User: The target is a bacterial intradiol ring-cleavage dioxygenase, possibly a single domain of it: MREPALAQAPLAATPECHDGDTATVRQTEGPFFKPSSPERAELIEPGMAGQPIELVGFVLARACRPVANALVDLWQADANGDYDNSGFRLRGHVRADTEGRYRFRTVVPGAYEGRTRHFHVKVAPPAGRLLTTQLYFPGEPKNARDGLFRKELLIRTAKNEGWLAGRFDFVLDMR

The starting design is a 65-residue minibinder: RSEKIEKIFEKFEKEFEKAMESFEEEFEEFKENGDEEMIELLIKAYEASFKQFLKKFFKELKKYL

A model of the two together, with the target as the first chain:
Amino acid sequence: MREPALAQAPLAATPECHDGDTATVRQTEGPFFKPSSPERAELIEPGMAGQPIELVGFVLARACRPVANALVDLWQADANGDYDNSGFRLRGHVRADTEGRYRFRTVVPGAYEGRTRHFHVKVAPPAGRLLTTQLYFPGEPKNARDGLFRKELLIRTAKNEGWLAGRFDFVLDMR
Amino acid sequence: RSEKIEKIFEKFEKEFEKAMESFEEEFEEFKENGDEEMIELLIKAYEASFKQFLKKFFKELKKYL
Repeated sequence: MREPALAQAPLAATPECHDGDTATVRQTEGPFFKPSSPERAELIEPGMAGQPIELVGFVLARACRPVANALVDLWQADANGDYDNSGFRLRGHVRADTEGRYRFRTVVPGAYEGRTRHFHVKVAPPAGRLLTTQLYFPGEPKNARDGLFRKELLIRTAKNEGWLAGRFDFVLDMR
Repeated sequence: RSEKIEKIFEKFEKEFEKAMESFEEEFEEFKENGDEEMIELLIKAYEASFKQFLKKFFKELKKYL
């Protein structure tokens, strides 16, 4: 039988959480973060360039316990590697649902000098420490040349009829 | 100097100032925690970011040559 694909179901009812013993590694915020992003999961605008991707996953505590209502705040460069520092294009936040599920629809960010393609993300439980980290893409040649790259932060991707389906589960260092 | 060129300089100056404030905040946090590895990664990240800032800034200015 086919493995459940991201395209056929939004997320599995219970994630395979063998990584629930290891908290997601922290990374730098960098200079492009802007507070007060709009609350929205849909970041693509009409006519926007880039490969569409639906990024989904869970926010978990240790032992794979879902973190309901967790904040997930995403920001990224556009397909050309440029950030919108004047506005909020390709910036937004969501709250995970009661099962800890989150979703964004966006484009694959462009690389720029010294940096492989990446998302920036902040993840916080309703009460507790904020995680700041970055997510990376498999198969990118620049991954080997980017000193910030961590394989533990790779998104799992699959093609889905003109979109990429991306999956990453965050494990917060909390019980 | 034209109003458009002045706005390009102002935007760059604001972005640079914000970047330096962000750098200082992260640097102080990692230093307080004794996290030398994160300090090295921070420097690499900001070096890449400042190179991108300069590229964008000069590209904008060249439109008015």

Where do they meet?

Model: The binder's two helices lie against target loops, including Arg26 to Phe33, Gly81 to Ser86, Tyr112 to Arg115, and Gly147 and Leu148. All structures and binding effects here are model predictions, not experimental findings. Each step is compared with the reference, the best design so far.

User: Say we engineer K11A+E26N into the binder. Predicted gain, loss, or no real change in binding?

Model: A large loss. In the first helix, Lys11 only grazes target Ser86, while Glu26 rests against target Thr28 and Glu29 and hydrogen bonds to the backbone of Glu29 and Gly30. The variant has no reliable docked position. Glu26 has more to lose, but the pair doesn't isolate it.

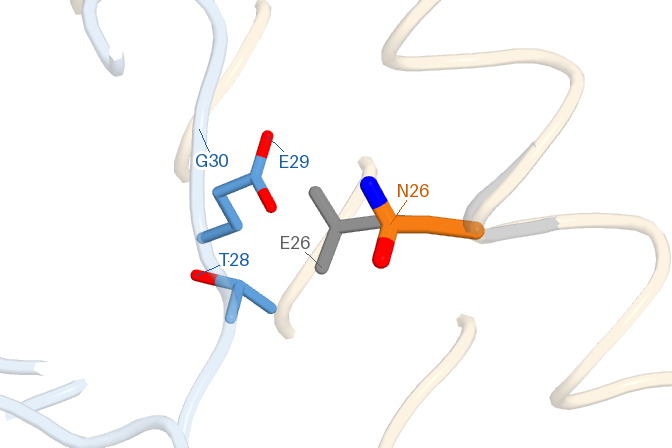
E26N overlaid on the reference pose near target Thr28, Glu29 and Gly30, with the old side chain gray, the new one orange and target residues blue. These views use one predicted model apiece and draw its polar contacts as dashes; the text goes by what most predictions agree on, which may be fewer bonds.

User: Tell me whether E15Y+S22Q+E29D gains or loses predicted affinity.

Model: It loses affinity. Tyr15 lies against target Asn85 as the glutamate does, Gln22 adds a hydrogen bond to target Glu29, and binder Asp29 keeps the salt bridge to target Arg26. These contacts don't explain the loss.

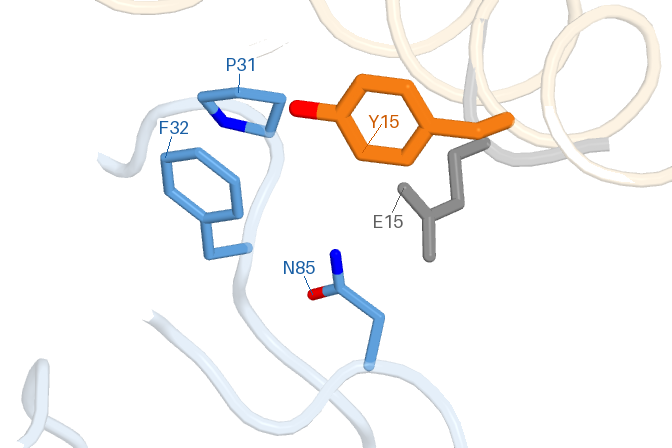
E15Y with target Pro31, Phe32 and Asn85.

User: Is E26G predicted to outperform the reference?

Model: No, it falls far behind, and its placement becomes uncertain. Glycine removes the carboxylate that can accept hydrogen bonds from the target's backbone, and may also loosen the helix.

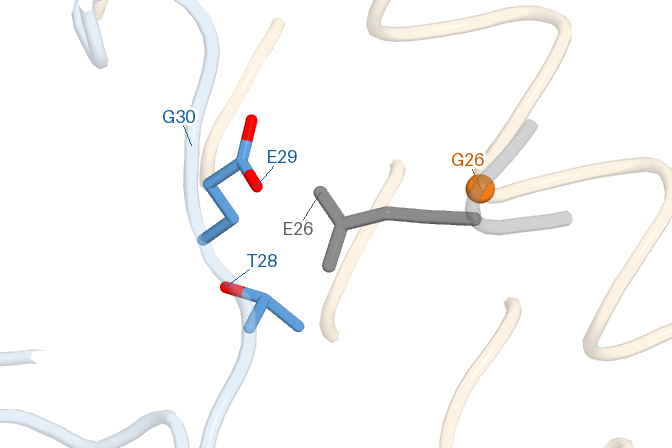
E26G with target Thr28, Glu29 and Gly30.

User: With S22T, should we expect a gain, a loss, or no real change?

Model: A loss. Ser22 brushes target Gly30 and Pro31, and threonine brushes Glu29 and Gly30. Binder Ala19 and Lys56 gain contacts, so the cause is unclear, though room beside this loop may be limited.

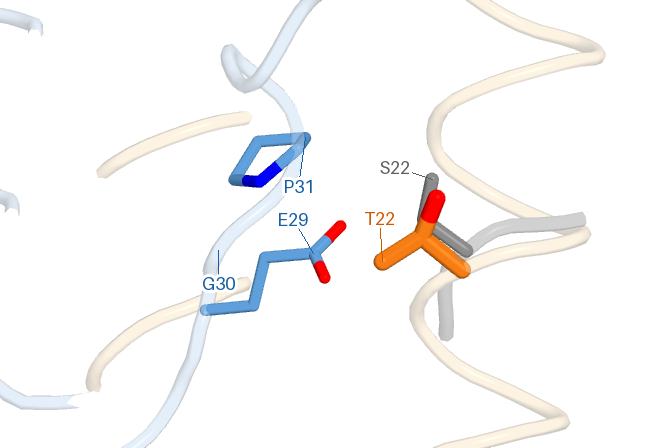
S22T with target Glu29, Gly30 and Pro31.

User: Does E26S+Y46L+K55H gain or lose modelled affinity?

Model: It loses heavily, with no dependable pose. Besides Glu26, it removes the second helix's Tyr46, which covers target Gly30 and Pro31 and hydrogen bonds to the Gly30 backbone, something leucine's side chain cannot do. Lys55 has no lasting contact to lose.

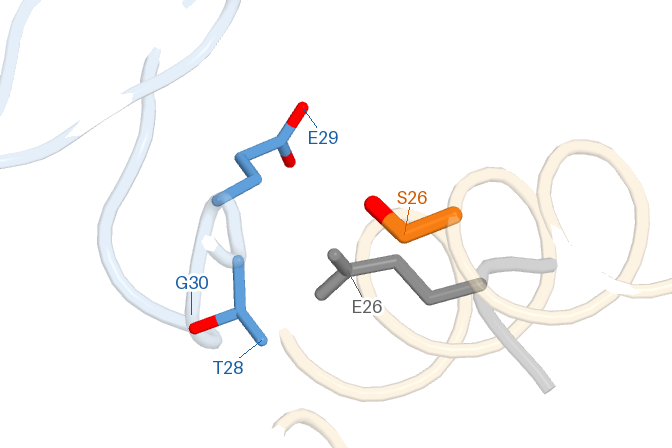
E26S with target Thr28, Glu29 and Gly30.

User: Would E26F+L41W beat the reference in the predictions?

Model: No, it does far worse and cannot be docked with confidence. Phenylalanine cannot make Glu26's hydrogen bonds, and tryptophan adds bulk where Leu41 meets target Leu148. Either could contribute.

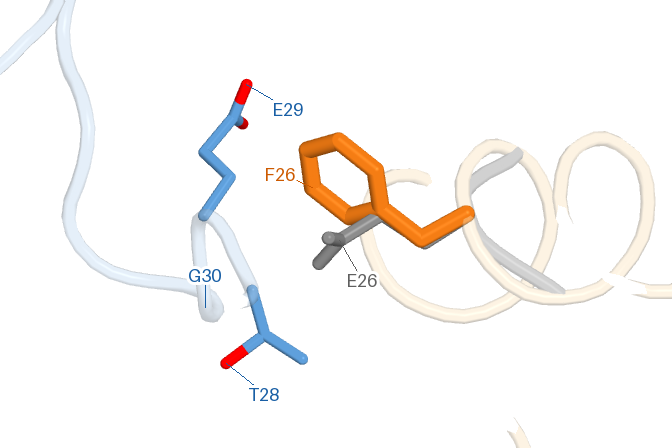
E26F overlaid on the reference pose near target Thr28, Glu29 and Gly30.

User: Say we introduce E29S+F30H. What is the predicted effect?

Model: A loss. Binder Glu29 forms a salt bridge with target Arg26, and binder Phe30 lies against the same arginine. Neither replacement keeps a steady contact, which probably weakens this end of the interface.

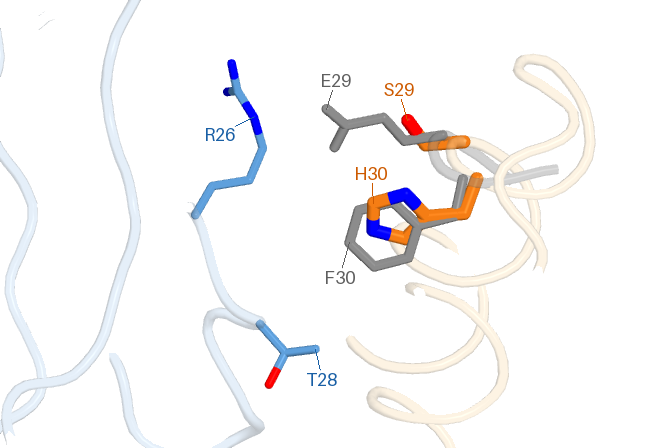
E29S+F30H with target Arg26 and Thr28.

User: Tell me whether K56V gains or loses computed affinity.

Model: It loses a great deal, and the pose becomes unreliable. Lys56 has no persistent target contact in the reference, so contacts don't account for this. Valine's poor fit to helices is one possibility.

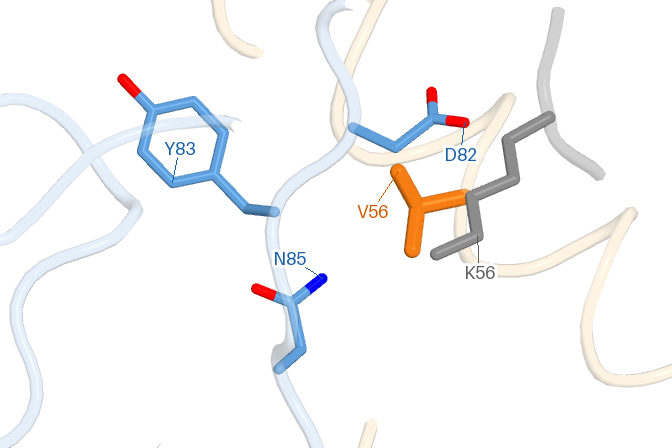
K56V with target Asp82, Tyr83 and Asn85.

User: Is E26K expected to outperform the reference?

Model: No, it underperforms badly, again without a trustworthy pose. Lysine offers length but cannot accept backbone hydrogen bonds, suggesting that Glu26's carboxylate is what matters.

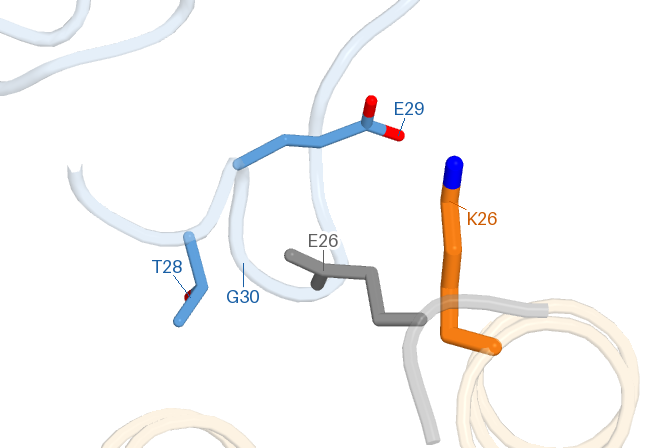
E26K with target Thr28, Glu29 and Gly30.

User: Put in Q52H. Predicted gain, loss, or no real change?

Model: A gain, and this becomes the reference. Like glutamine, His52 in the second helix hydrogen bonds to the backbone of target Gly81 and lies against Tyr112, although the bond to Asp82 goes. Its flat ring may suit the aromatic neighbor better. Elsewhere, binder Glu15 gains a hydrogen bond to target Asn85, while binder Lys18 loses one to target Phe33.

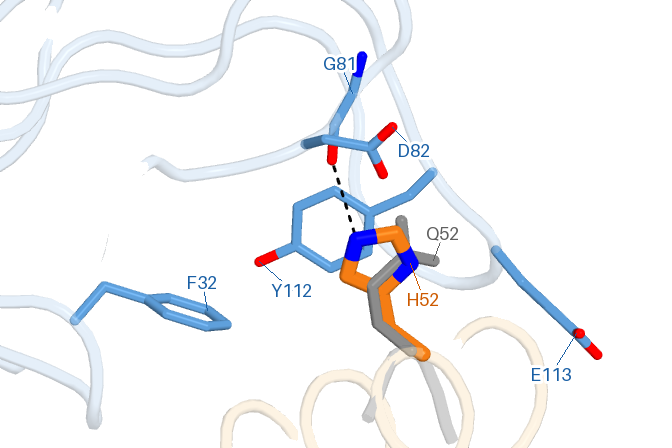
Q52H with target Phe32, Gly81, Asp82, Tyr112 and Glu113.

User: Does A19P+E37D+Y46R gain or lose predicted affinity?

Model: It loses a lot. Arg46 keeps none of tyrosine's hold on target Gly30 and Pro31, and Asp37 drops a faint contact with target Arg150. Pro19 sits closer against target Pro31, but proline tends to distort a helix. The blame cannot be divided.

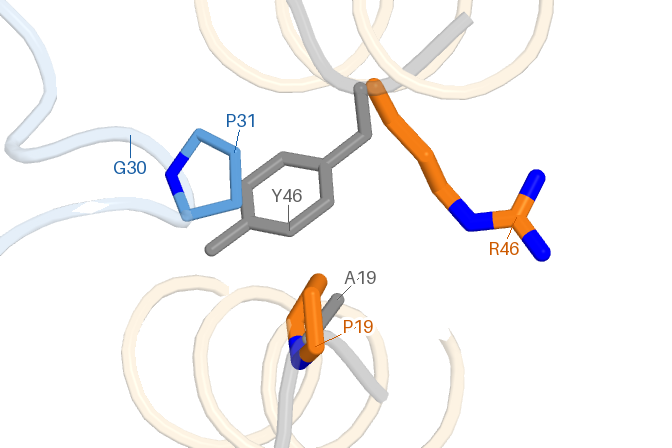
A19P+Y46R with target Gly30 and Pro31.

User: Does K55N+K59R outperform the reference in the model?

Model: Yes, and both replacements carry forward. Late in the second helix, Asn55 hydrogen bonds to target Glu113, where Lys55 by now makes a salt bridge. Arg59 forms a salt bridge with target Asp82, which Lys59 doesn't steadily reach. Engaging both acidic residues plausibly helps, though neither replacement is tested alone.

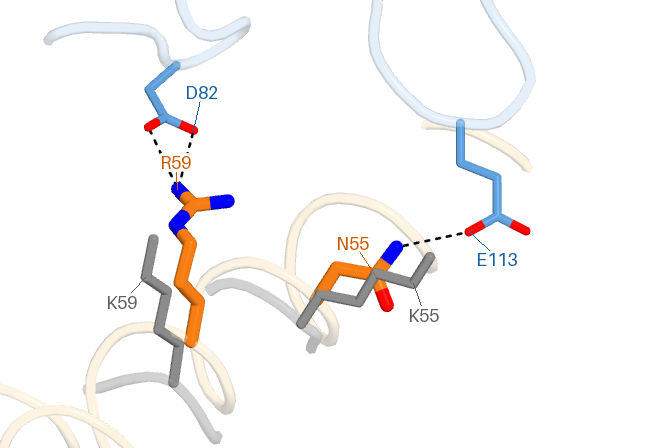
K55N+K59R with target Asp82 and Glu113.

User: Say we make A48I. How does predicted binding change?

Model: It weakens. Isoleucine meets target Gly114 and Arg115 as alanine does, but binder Phe53 comes away from target Pro31 and Phe32, and Glu15 loses its hydrogen bond. The extra bulk may shift how this version of the helix sits.

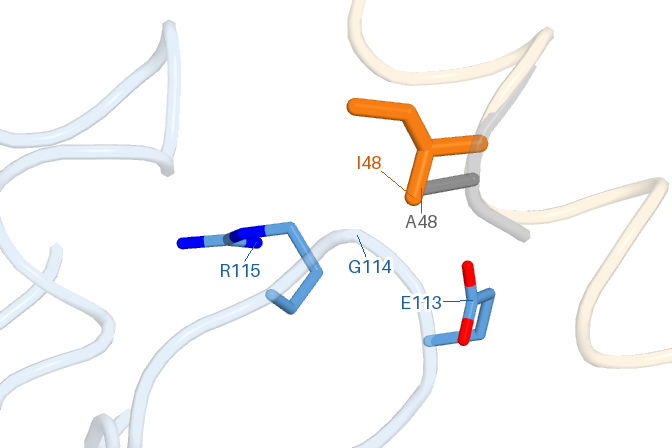
A48I with target Glu113, Gly114 and Arg115.

User: Tell me whether L42A gains or loses expected affinity.

Model: Neither; it stays about the same. Leu42 rests on target Thr28 and alanine hardly reaches it, so that contact seems dispensable. The reference keeps leucine.

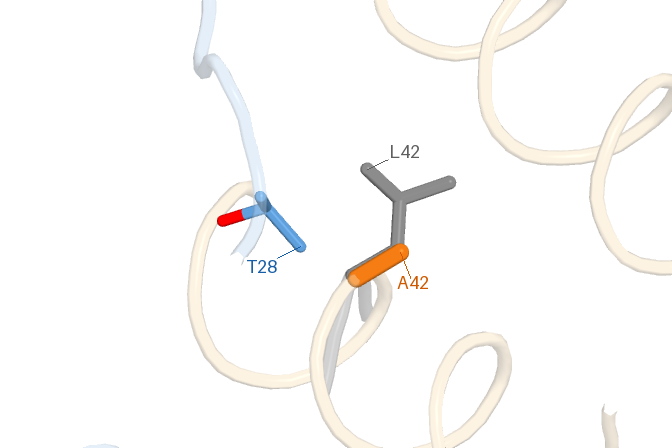
L42A with target Thr28.

User: Is S49G predicted to beat the reference?

Model: No, they perform alike, and serine stays. Ser49 sits against target Pro31, whereas glycine only skims Pro31, Phe32 and Tyr112. A few contacts shift elsewhere, but the hydroxyl appears unnecessary.

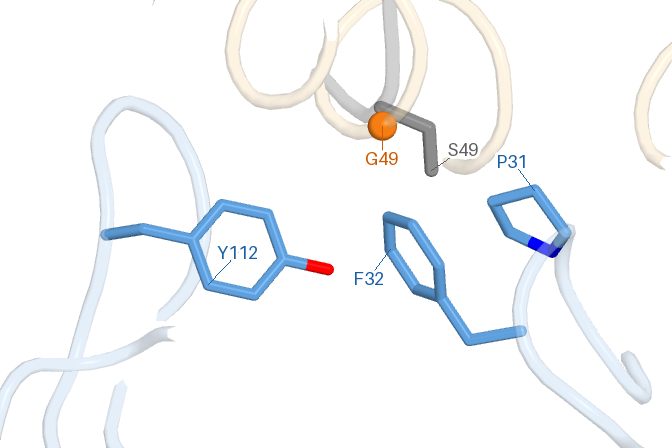
S49G with target Pro31, Phe32 and Tyr112.

User: With A48I+F53L+K56I, is the prediction a gain, a loss, or no real change?

Model: A gain, and all three enter the reference. Ile48 still meets target Gly114 and Arg115. Leu53 keeps phenylalanine's contact with target Phe32 but not Pro31, Ile56 just grazes target Asp82, and binder Leu41 now reaches target Thr28. Since A48I alone is unfavorable, its company matters. Perhaps the smaller Leu53 lets the helix settle around the larger Ile48.

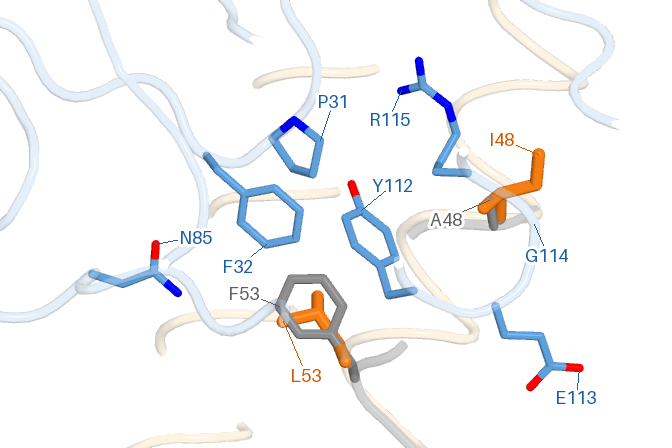
A48I+F53L with target Pro31, Phe32, Asn85 and Tyr112 to Arg115.

User: Does L42N+S49V gain or lose modelled affinity?

Model: It loses sharply. Asn42 and Val49 retain the contacts with target Thr28 and Pro31, but binder Glu15, Lys18 and Lys51 each lose one. Branched valine may crowd Pro31, or polar asparagine may suit its surroundings poorly.

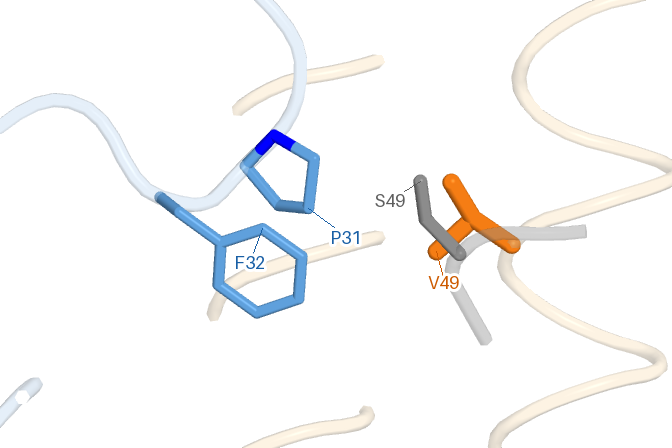
S49V with target Pro31 and Phe32.

User: Should we expect S22A to outperform the reference?

Model: No, they are about level, so serine remains. Both small side chains lightly touch target Gly30 and Pro31, suggesting the hydroxyl adds little. Target Arg26 swaps its salt bridge from binder Asp35 to binder Glu29 and loses contact with Met38.

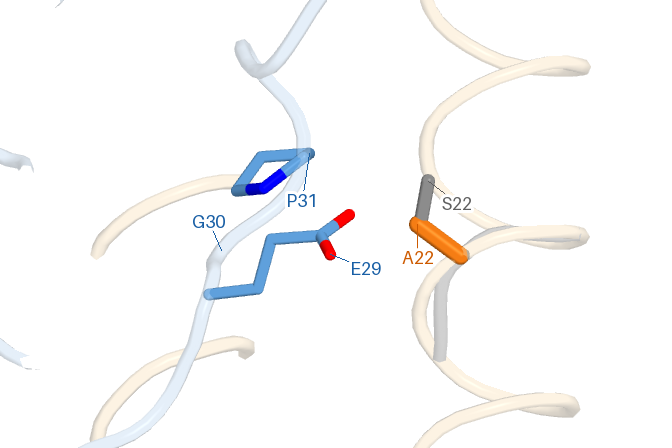
S22A with target Glu29, Gly30 and Pro31.

User: Say we engineer S49G+H52N. Predicted gain, loss, or no real change?

Model: A large loss. His52 nestles against target Phe32 and Tyr112 and bonds to the Gly81 backbone, whereas asparagine only brushes Tyr112. Gly49 loosens the contact with target Pro31, and binder Glu15 and Lys18 lose hydrogen bonds. S49G alone is neutral in an earlier reference, so H52N is the likelier cause.

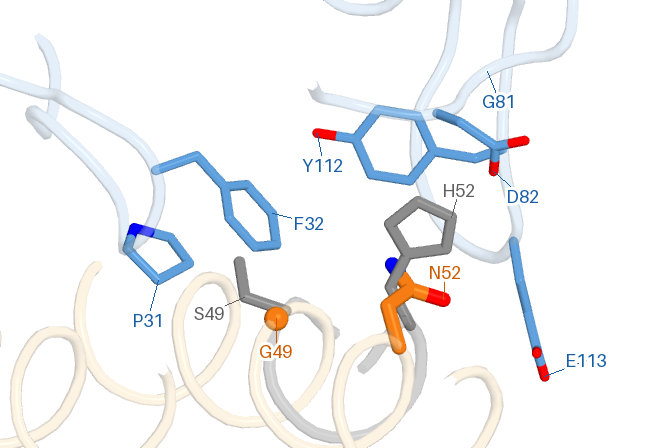
S49G+H52N with target Pro31, Phe32, Gly81, Asp82, Tyr112 and Glu113.

User: Which design is best overall?

Model: The one carrying A48I+Q52H+F53L+K55N+K56I+K59R, predicted to bind far better than the start, with a confidently modelled interface: RSEKIEKIFEKFEKEFEKAMESFEEEFEEFKENGDEEMIELLIKAYEISFKHLLNIFFRELKKYL

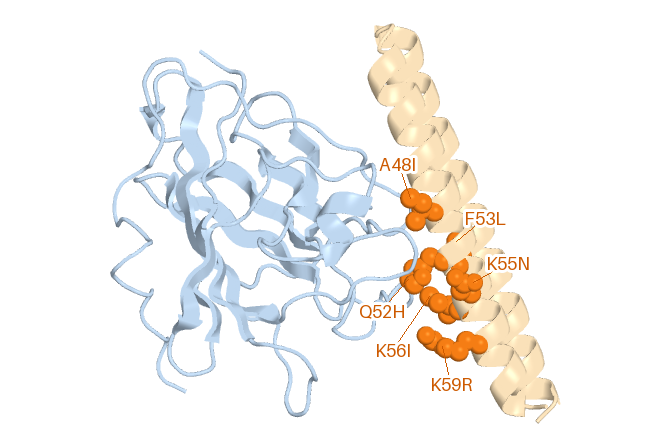
The final complex, with the target pale blue, the binder pale orange and side chains that differ from the start as orange spheres.

User: What does this target want from a binder?

Model: The predictions favor Glu26 and Tyr46 hydrogen bonding to the backbone of the target's Glu29 to Gly30 stretch, with Tyr46 also covering Pro31. The evidence is strongest for Glu26, since every variant lacking it loses a reliable pose. They also favor His52, with its ring against target Phe32 and Tyr112 and a hydrogen bond to Gly81.

Around that core, they favor polar Asn55 and positive Arg59 as a pair facing target Glu113 and Asp82, and hydrophobic Ile48, Leu53 and Ile56 as a set. Binder Met38, Leu41 and Ala45 supply nonpolar contacts with target Arg26, Gln27, Thr28 and Leu148. Positions 22 and 49 appear best kept small, while position 42 tolerates alanine.

They argue against removing Glu29 and Phe30 together from beside target Arg26, adding Ile48 alone, placing valine at 56, or combining a mid-helix proline with the loss of Tyr46.